Scientist: A lone tryptophan sits on a strand beside the helices of this site on ParE, a plasmid stabilization protein from Acetobacteraceae. The binder is a nanobody, and both chains are numbered sequentially, without an antibody scheme.

The target is: MRLVWAPTAIRHLREAGGFIAQDNPDAADALIARIAETADSLALFPTSGRAAADGRRILSVPRTPFRLVYQLEGGIILILAVWHGARAWPFDPR

The starting nanobody is: EVQLVESGGGLVQAGGSLRLSCVASGINLSTNTMAWYRQPPGNERDWVATIFYRRPIYADSVKGRFTVSRDNAKNTLYLQMNSLEPEDTATYYCWDGDNEIWGQGTLVTVSS

Computed backbone of the complex, before any changes:
């Protein structure tokens, strides 16, 4: 299956790294890499995330507080959001 | 006014190379999250590559062939496209994720 990042999810990933990058740019790069690598695994294992409301799926990013919100659509894995596990759900996935 | 203007598109034979440019005005793009998207004729817009700070990520279909970079002195984002294939034919769009601004697009046509 083909992985696609929605613009909103890219902004979420930037925000996840942004606070850290101010003081530790290498740690910010490592976090972004881990989230991106976790998303890449869905190309091989598209149903590895748990089913959620409205046809969406949620996959935890190992060793981080972040989760990927995604959906499967016509051979596409659409990454809708990168969500911090301490934040209330749902949020605007635009 | 904030604008992104893409250029460098054109007609190229399969196996060829092009470098696309996206020049920003009204903003400094040096630390922004920037991306390239493409829209093949008759199809939906598709993600190509994103650059976060210094770390790029790529769609599988372009890994090893395309490179995203930026030149802070010129306030410009680049997409170097090598080993072009007919399936790379699309209008390519630059996107600034910090300001949520799209460019107008530049057409790339790859002939077999």
């Amino acid at each position: 299956m083909r992985l696609v990042w929605a613009p909103t999810a890219i902004r979420h990933l930037r925000e996840a790294g942004g606070f850290i990058a101010q003081d530790n740019p290498d740690a910010a790069d490592a976090l972004i890499a881990r989230i991106a690598e976790t998303a890449d695994s869905l190309a091989l294992f598209p149903t590895s995330g748990r089913a959620a409301a409205d046809g969406r799926r949620i996959l935890s990013v190992p060793r981080t507080p972040f989760r990927l919100v995604y959906q499967l659509e016509g051979g596409i894995i659409l990454i809708l959001a990168v969500w911090h596990g301490a934040r209330a759900w749902p949020f605007d996935p635009r | 006014e904030v604008q992104l203007v893409e250029s460098g598109g054109g007609l190229v034979q399969a196996g060829g190379s092009l470098r696309l440019s996206c020049v920003a005005s009204g903003i400094n793009l040096s630390t922004n999250t920037m991306a390239w998207y493409r829209q093949p004729p008759g199809n939906e817009r598709d993600w190509v590559a994103t650059i976060f700070y210094r770390r790029p990520i790529y769609a599988d279909s372009v890994k090893g062939r395309f490179t995203v970079s930026r030149d802070n002195a010129k306030n410009t984002l680049y997409l170097q496209m090598n080993s072009l294939e007919p399936e790379d034919t699309a209008t390519y769009y630059c996107w600034d994720g910090d300001n949520e601004i799209w460019g107008q697009g530049t057409l790339v046509t790859v002939s077999s």

Colleague: Every structure and every verdict on binding here comes from computation, and none from measurement. The starting nanobody has no reliably predicted position on the target.

Scientist: What happens with arginine 55 to valine, in the nanobody's CDR2?

Colleague: It ranks lower. A long, positive side chain becomes a short, nonpolar one, but neither version docks convincingly, so there are no dependable contacts to compare.

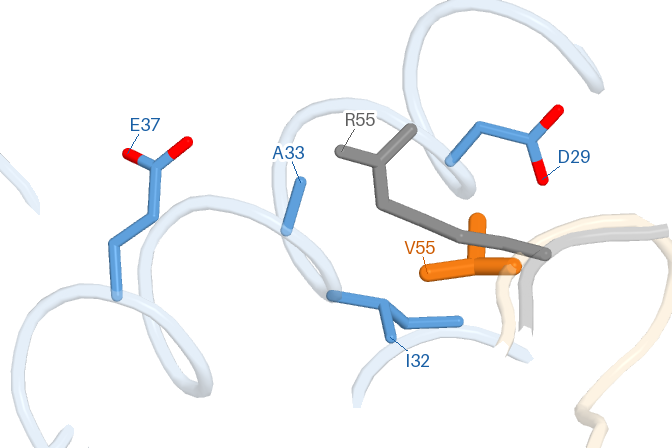
Arginine 55 to valine near target Asp29, Ile32, Ala33 and Glu37, with the old side chain gray, the new one orange and target residues blue. The close-ups each come from a single predicted structure, whose polar contacts are dashed; some don't hold up in repeat predictions, and the text doesn't count them.

Scientist: And threonine 50 to glutamine, also in CDR2?

Colleague: That design is inferior by the score. Glutamine offers a longer polar reach, yet the binder's placement stays uncertain.

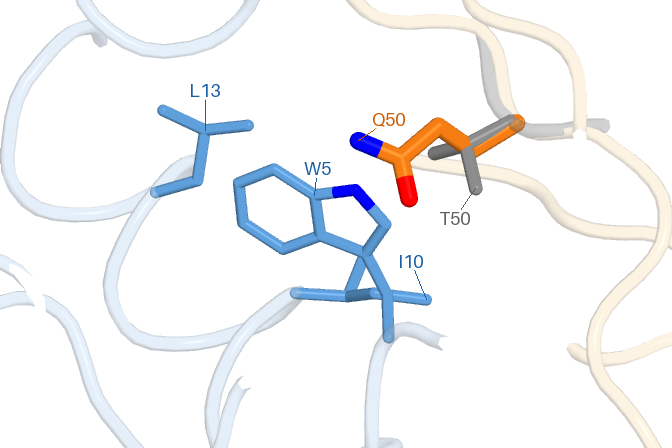
Threonine 50 to glutamine, with target Trp5, Ile10 and Leu13.

Scientist: What about arginine 54 to glycine, in the same loop?

Colleague: It is expected to be a weaker binder than the start. Glycine removes a charge and loosens the backbone, though without a trustworthy complex I cannot say whether either matters.

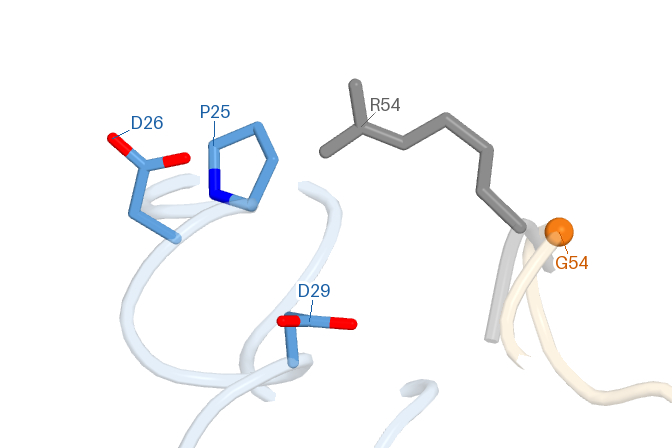
Arginine 54 to glycine, with target Pro25, Asp26 and Asp29.

Scientist: How does threonine 50 to tyrosine fare?

Colleague: It also ranks lower, with the docking still unresolved. Both larger residues tried here trail threonine, and the starting sequence remains the current lead.

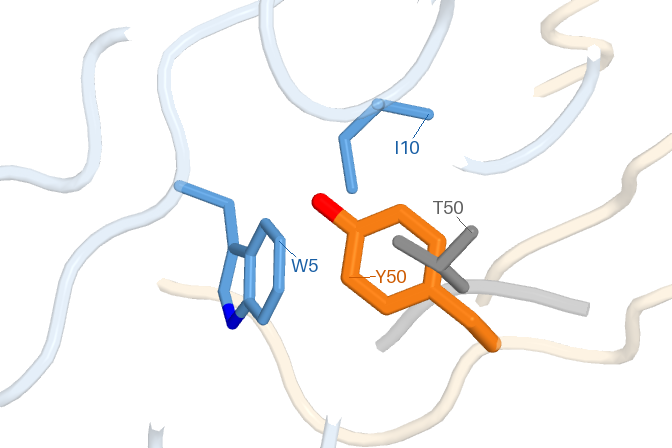
Threonine 50 to tyrosine, with target Trp5 and Ile10.

Scientist: What does glutamate 100 to aspartate do in CDR3?

Colleague: It ranks far higher and becomes the current lead. The complex is now confidently modelled, with the binder's Asp100 forming a salt bridge to the target's helical Arg11. The charge is the same and the side chain is just one carbon shorter. That may position the carboxylate better, although one ion pair hardly explains so large a change.

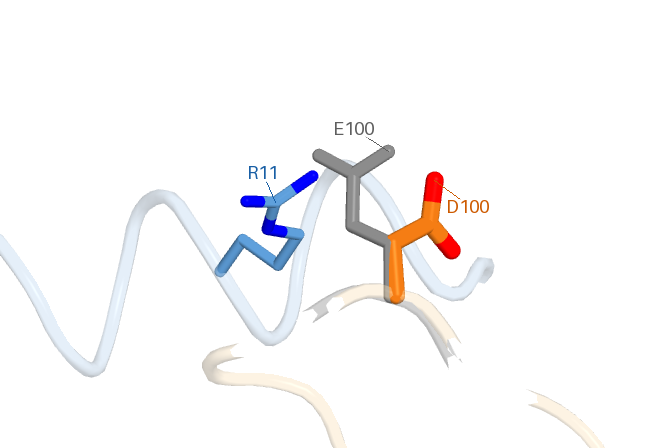
Glutamate 100 to aspartate, with target Arg11.

Scientist: With Asp100 in place, what about tryptophan 95 to phenylalanine in CDR3?

Colleague: The design is inferior by the score. Tryptophan lies against the target's Pro7, Ile10 and Arg11, whereas phenylalanine reaches only the first two. The backbone hydrogen bond from the binder's Gly97 to Arg11 also disappears. The larger ring probably helps seat the loop along this helix, so Trp95 stays.

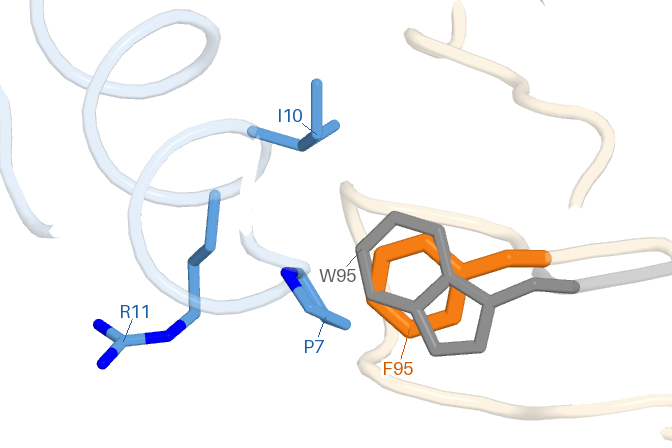
Tryptophan 95 to phenylalanine, with target Pro7, Ile10 and Arg11.

Scientist: And threonine 33 to aspartate, in CDR1?

Colleague: That is expected to be a much weaker binder. Threonine rests against the target's Arg14, and with aspartate there is no longer a credible docking. An acid beside an arginine sounds attractive, but in a close-packed spot a carboxylate may lose its surrounding water without achieving a good salt bridge.

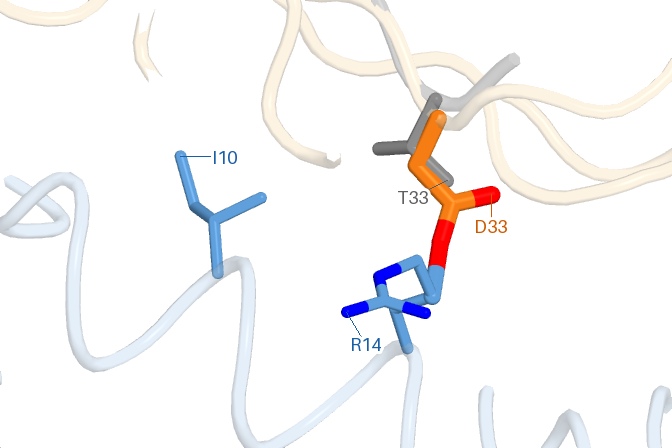
Threonine 33 to aspartate, with target Ile10 and Arg14.

Scientist: What comes of glycine 97 to valine, in CDR3?

Colleague: It ranks about level, so glycine stays. Valine exchanges the backbone hydrogen bond to the target's Arg11 for packing against Ile10, Arg11 and Arg14. Elsewhere, the binder's Trp47 shifts from target Val4 to Ile10, its Ile57 settles against Ala36, and its Phe52 loses Ile10. The gains and losses appear to cancel.

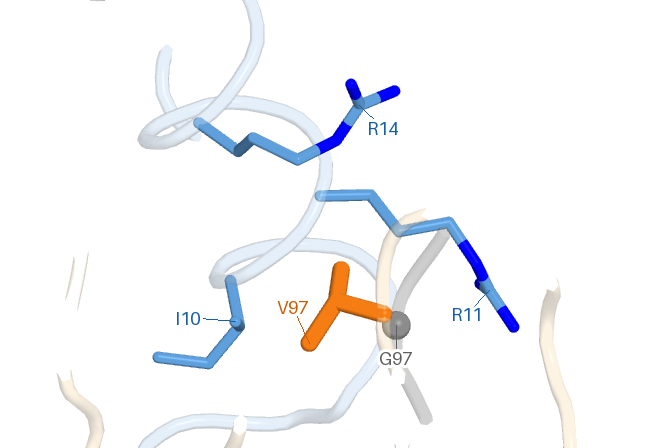
Glycine 97 to valine, with target Ile10, Arg11 and Arg14.

Scientist: Does isoleucine 57 to methionine, in CDR2, make a difference?

Colleague: The score is essentially unchanged. Isoleucine only grazes the target's Trp5 and Ala36, while the longer, flexible methionine makes fuller contact with both and adds Leu13. That extra contact brings no predicted benefit, and Ile57 is kept.

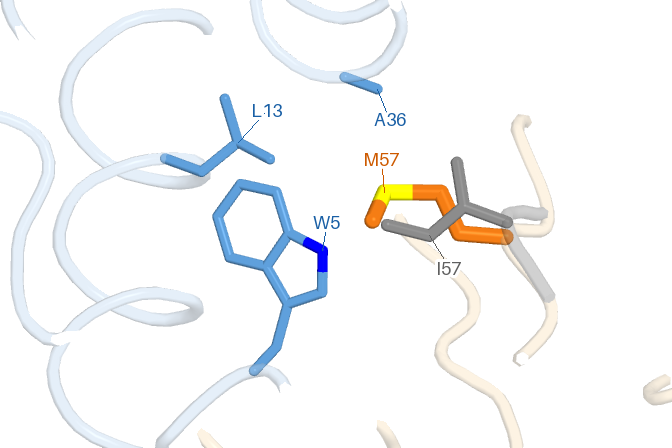
Isoleucine 57 to methionine, with target Trp5, Leu13 and Ala36.

Scientist: How about phenylalanine 52 to tyrosine, in CDR2?

Colleague: It ranks far lower. Phenylalanine nestles among the target's Ile10, Leu13, Arg14 and Ile32, a largely nonpolar patch spanning two helices. With tyrosine, the binder has no reliable placement. I infer that the added hydroxyl lacks either room or a hydrogen-bonding partner.

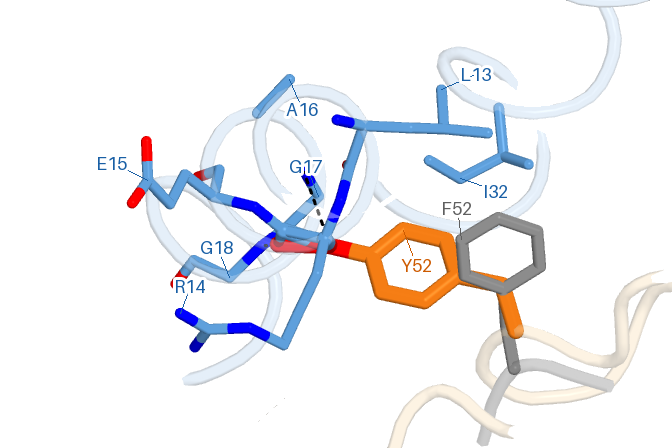
Phenylalanine 52 to tyrosine, with target Leu13, Arg14, Gly17, Gly18 and Ile32 among the residues drawn.

Scientist: And glycine 97 to arginine?

Colleague: By the score it is greatly inferior. Glycine's backbone bonds to the target's Arg11, but the arginine version yields no dependable complex. A bulky positive group beside the target's Arg11 and Arg14 would plausibly be repelled.

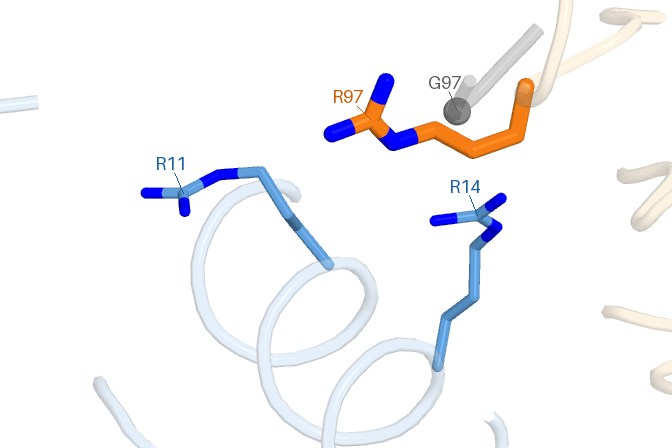
Glycine 97 to arginine, with target Arg11 and Arg14.

Scientist: What about glycine 97 to leucine?

Colleague: This is expected to be a stronger binder, and it joins Asp100 in the current lead. In place of glycine's backbone bond, leucine packs against the target's Ile10, Arg11 and Arg14. Arginine's hydrocarbon stem makes a reasonable surface for a nonpolar neighbour.

The binder also gains hydrogen bonds from Thr33 to target Arg14 and from Tyr53 to that arginine's backbone. Its Trp47 moves from Val4 to Ile10, its Thr50 leaves Ile10, and its Arg54 loses a salt bridge to Asp26. Valine touches the same three target residues without improving the rank, so leucine's advantage may lie in its longer reach or these wider adjustments.

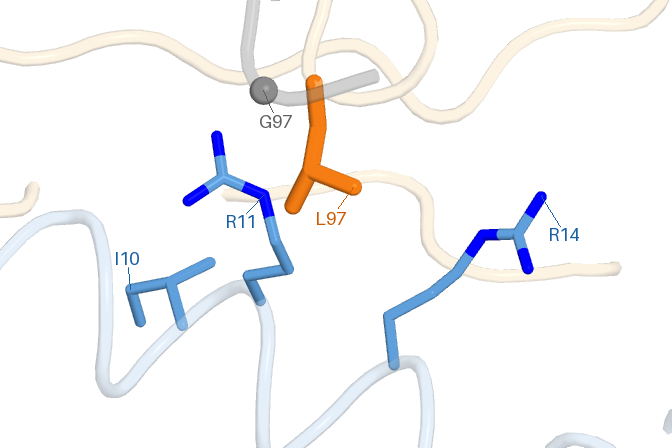
Glycine 97 to leucine, with target Ile10, Arg11 and Arg14.

Scientist: Now that Leu97 is present, how does phenylalanine 52 to tyrosine do?

Colleague: Again it ranks far lower. Phenylalanine still sits against the target's Ile10, Leu13, Arg14 and Ile32, and tyrosine again leaves the docking uncertain. The same result in two backgrounds strengthens the inference that this patch suits a ring without a hydroxyl.

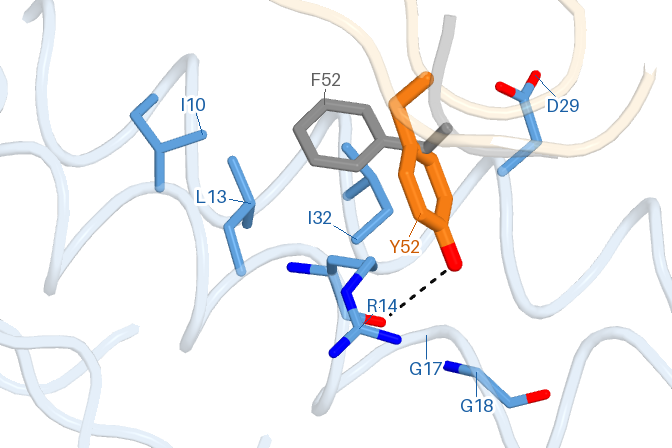
Phenylalanine 52 to tyrosine, with target Ile10, Leu13, Arg14, Gly17, Gly18, Asp29 and Ile32.

Scientist: What is the effect of threonine 33 to alanine?

Colleague: The design is superior by the score and takes over as the current lead, carrying Ala33, Leu97 and Asp100. Alanine gives up threonine's hydrogen bond to the target's Arg14 but still packs against it. Meanwhile the binder's Phe52 gains a backbone hydrogen bond to Arg14, and its Arg55 gains a salt bridge to target Asp26. Taken with the aspartate result, this suggests that a small, uncharged residue lets the neighbouring CDR2 settle more favorably.

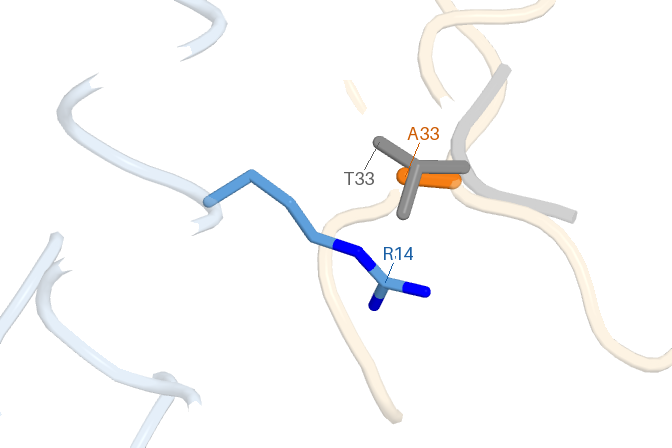
Threonine 33 to alanine, with target Arg14.

Scientist: And aspartate 100 to tryptophan?

Colleague: The two rank about equally, and Asp100 is retained. Aspartate both touches the target's Arg11 and forms a salt bridge with it, while tryptophan lies against Arg11 and Pro7. The broad ring seems to make up for the lost ion pair, so a negative charge is not essential here in this background.

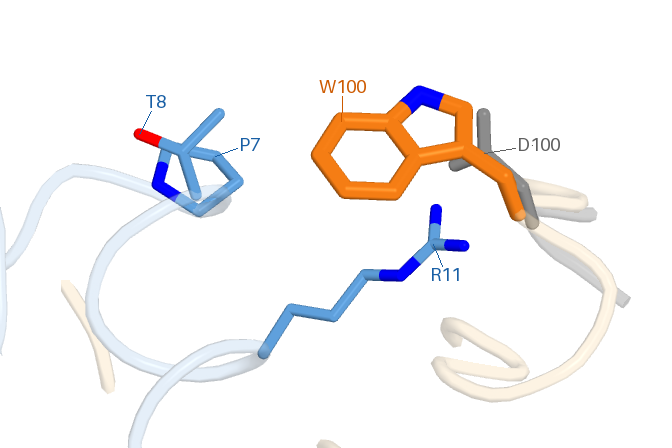
Aspartate 100 to tryptophan, with target Pro7, Thr8 and Arg11.

Scientist: What happens with leucine 97 to glutamate?

Colleague: A much weaker binder is predicted. In the current lead, leucine packs against the target's Ile10 and makes a backbone hydrogen bond to Arg11. With glutamate, no convincing arrangement emerges. Both charges fare badly at this position, so the likely problem is burying a charge beside Ile10, despite the nearby arginines.

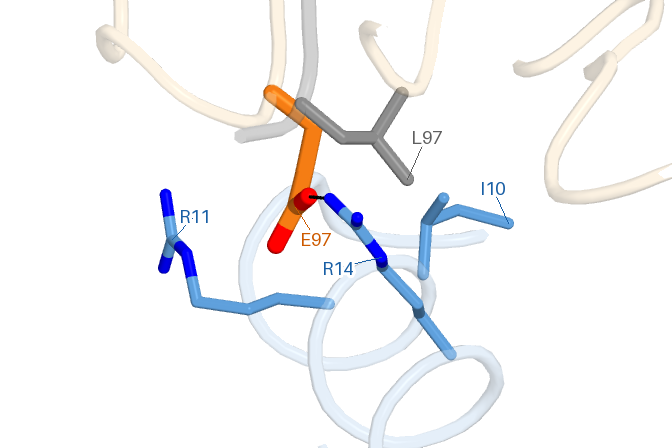
Leucine 97 to glutamate, with target Ile10, Arg11 and Arg14.

Scientist: How does isoleucine 57 to lysine compare?

Colleague: It ranks far below the current lead. Isoleucine now rests on the target's Asp29, Ile32 and Ala33, and lysine leaves the complex poorly defined. Although acidic target residues are close by, the spot itself probably needs a nonpolar side chain.

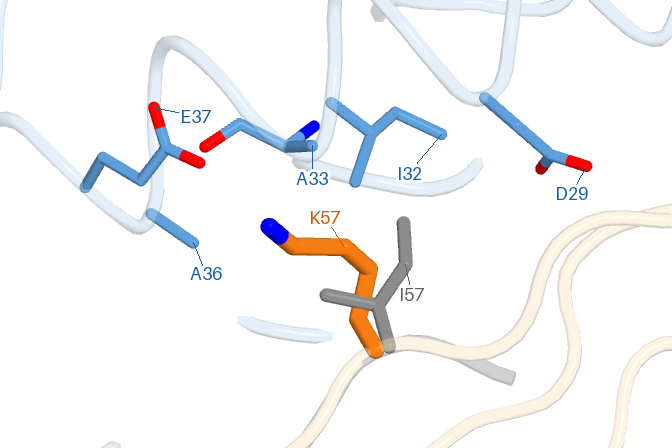
Isoleucine 57 to lysine, laid onto the earlier design's pose, with target Asp29, Ile32, Ala33, Ala36 and Glu37.

Scientist: And isoleucine 57 to leucine?

Colleague: The score barely moves, so Ile57 stays. Of isoleucine's three target contacts, leucine keeps only Ala33, and the binder's Arg55 loses its salt bridge to Asp26. With methionine also tolerated earlier, nonpolar character seems to matter more here than exact shape.

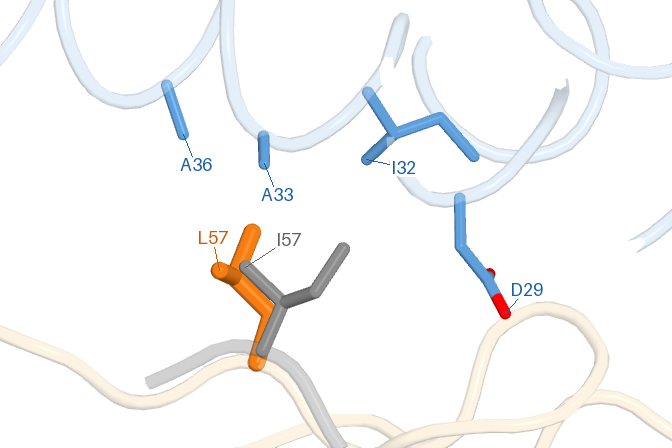
Isoleucine 57 to leucine, with target Asp29, Ile32, Ala33 and Ala36.

Scientist: What about arginine 55 to lysine?

Colleague: It ties, more or less, and the replacement is not carried forward. Lysine keeps the backbone hydrogen bond to the target's Asp29 but lacks arginine's salt bridge to Asp26. That bridge has now vanished twice at no clear cost, which suggests it contributes little.

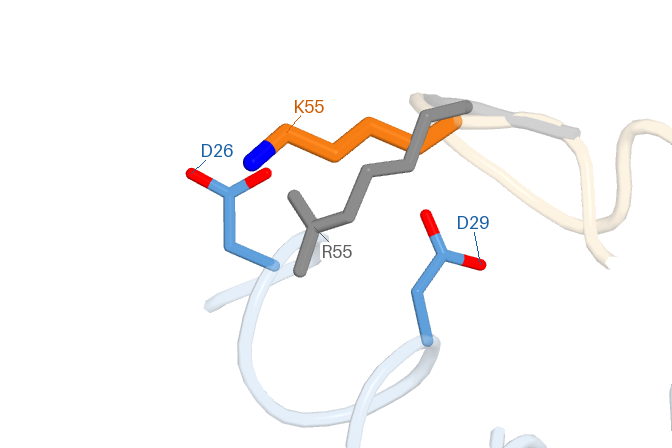
Arginine 55 to lysine, with target Asp26 and Asp29.

Scientist: Which design is best overall?

Colleague: The one combining glutamate 100 to aspartate, glycine 97 to leucine and threonine 33 to alanine. It ranks far above the start and has a confidently predicted interface.

Its sequence is: EVQLVESGGGLVQAGGSLRLSCVASGINLSTNAMAWYRQPPGNERDWVATIFYRRPIYADSVKGRFTVSRDNAKNTLYLQMNSLEPEDTATYYCWDLDNDIWGQGTLVTVSS

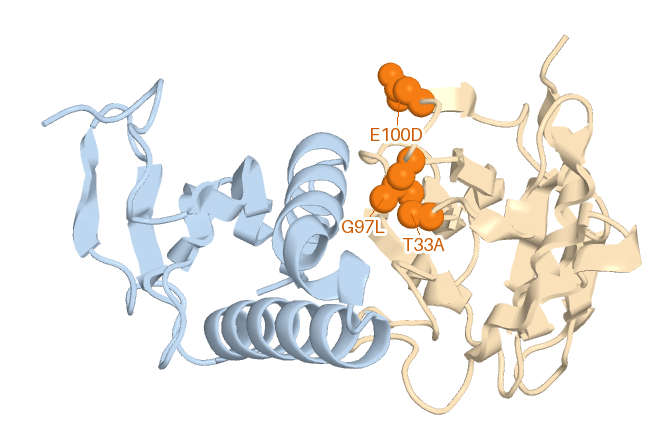
The whole final complex, with the target pale blue, the binder pale orange and side chains that differ from the start as orange spheres.

Scientist: So what does this target want from a binder?

Colleague: The predictions favor close, largely nonpolar packing along the target helix bearing Pro7, Ile10, Arg11 and Arg14. On the binder, that means tryptophan at 95, leucine at 97, a small alanine at 33, and phenylalanine at 52 reaching across to target Ile32. Position 100 meets Arg11 well with aspartate or tryptophan, position 57 suits an aliphatic side chain, and position 55 accepts arginine or lysine.

Other binder residues contribute modelled contacts, though no replacement tests them. Tyr53 spans two target helices, Tyr37 and Trp47 meet Trp5 and Ile10, and Asp46, Lys63 and Asp98 form salt bridges with target Arg2, Asp40 and Arg14 respectively.

On the binder, the predictions argue against a hydroxyl on the ring at 52, a smaller ring at 95, aspartate at 33, lysine at 57 and either charge at 97. Even beside the target's charged residues, they favor uncharged side chains at those packed positions.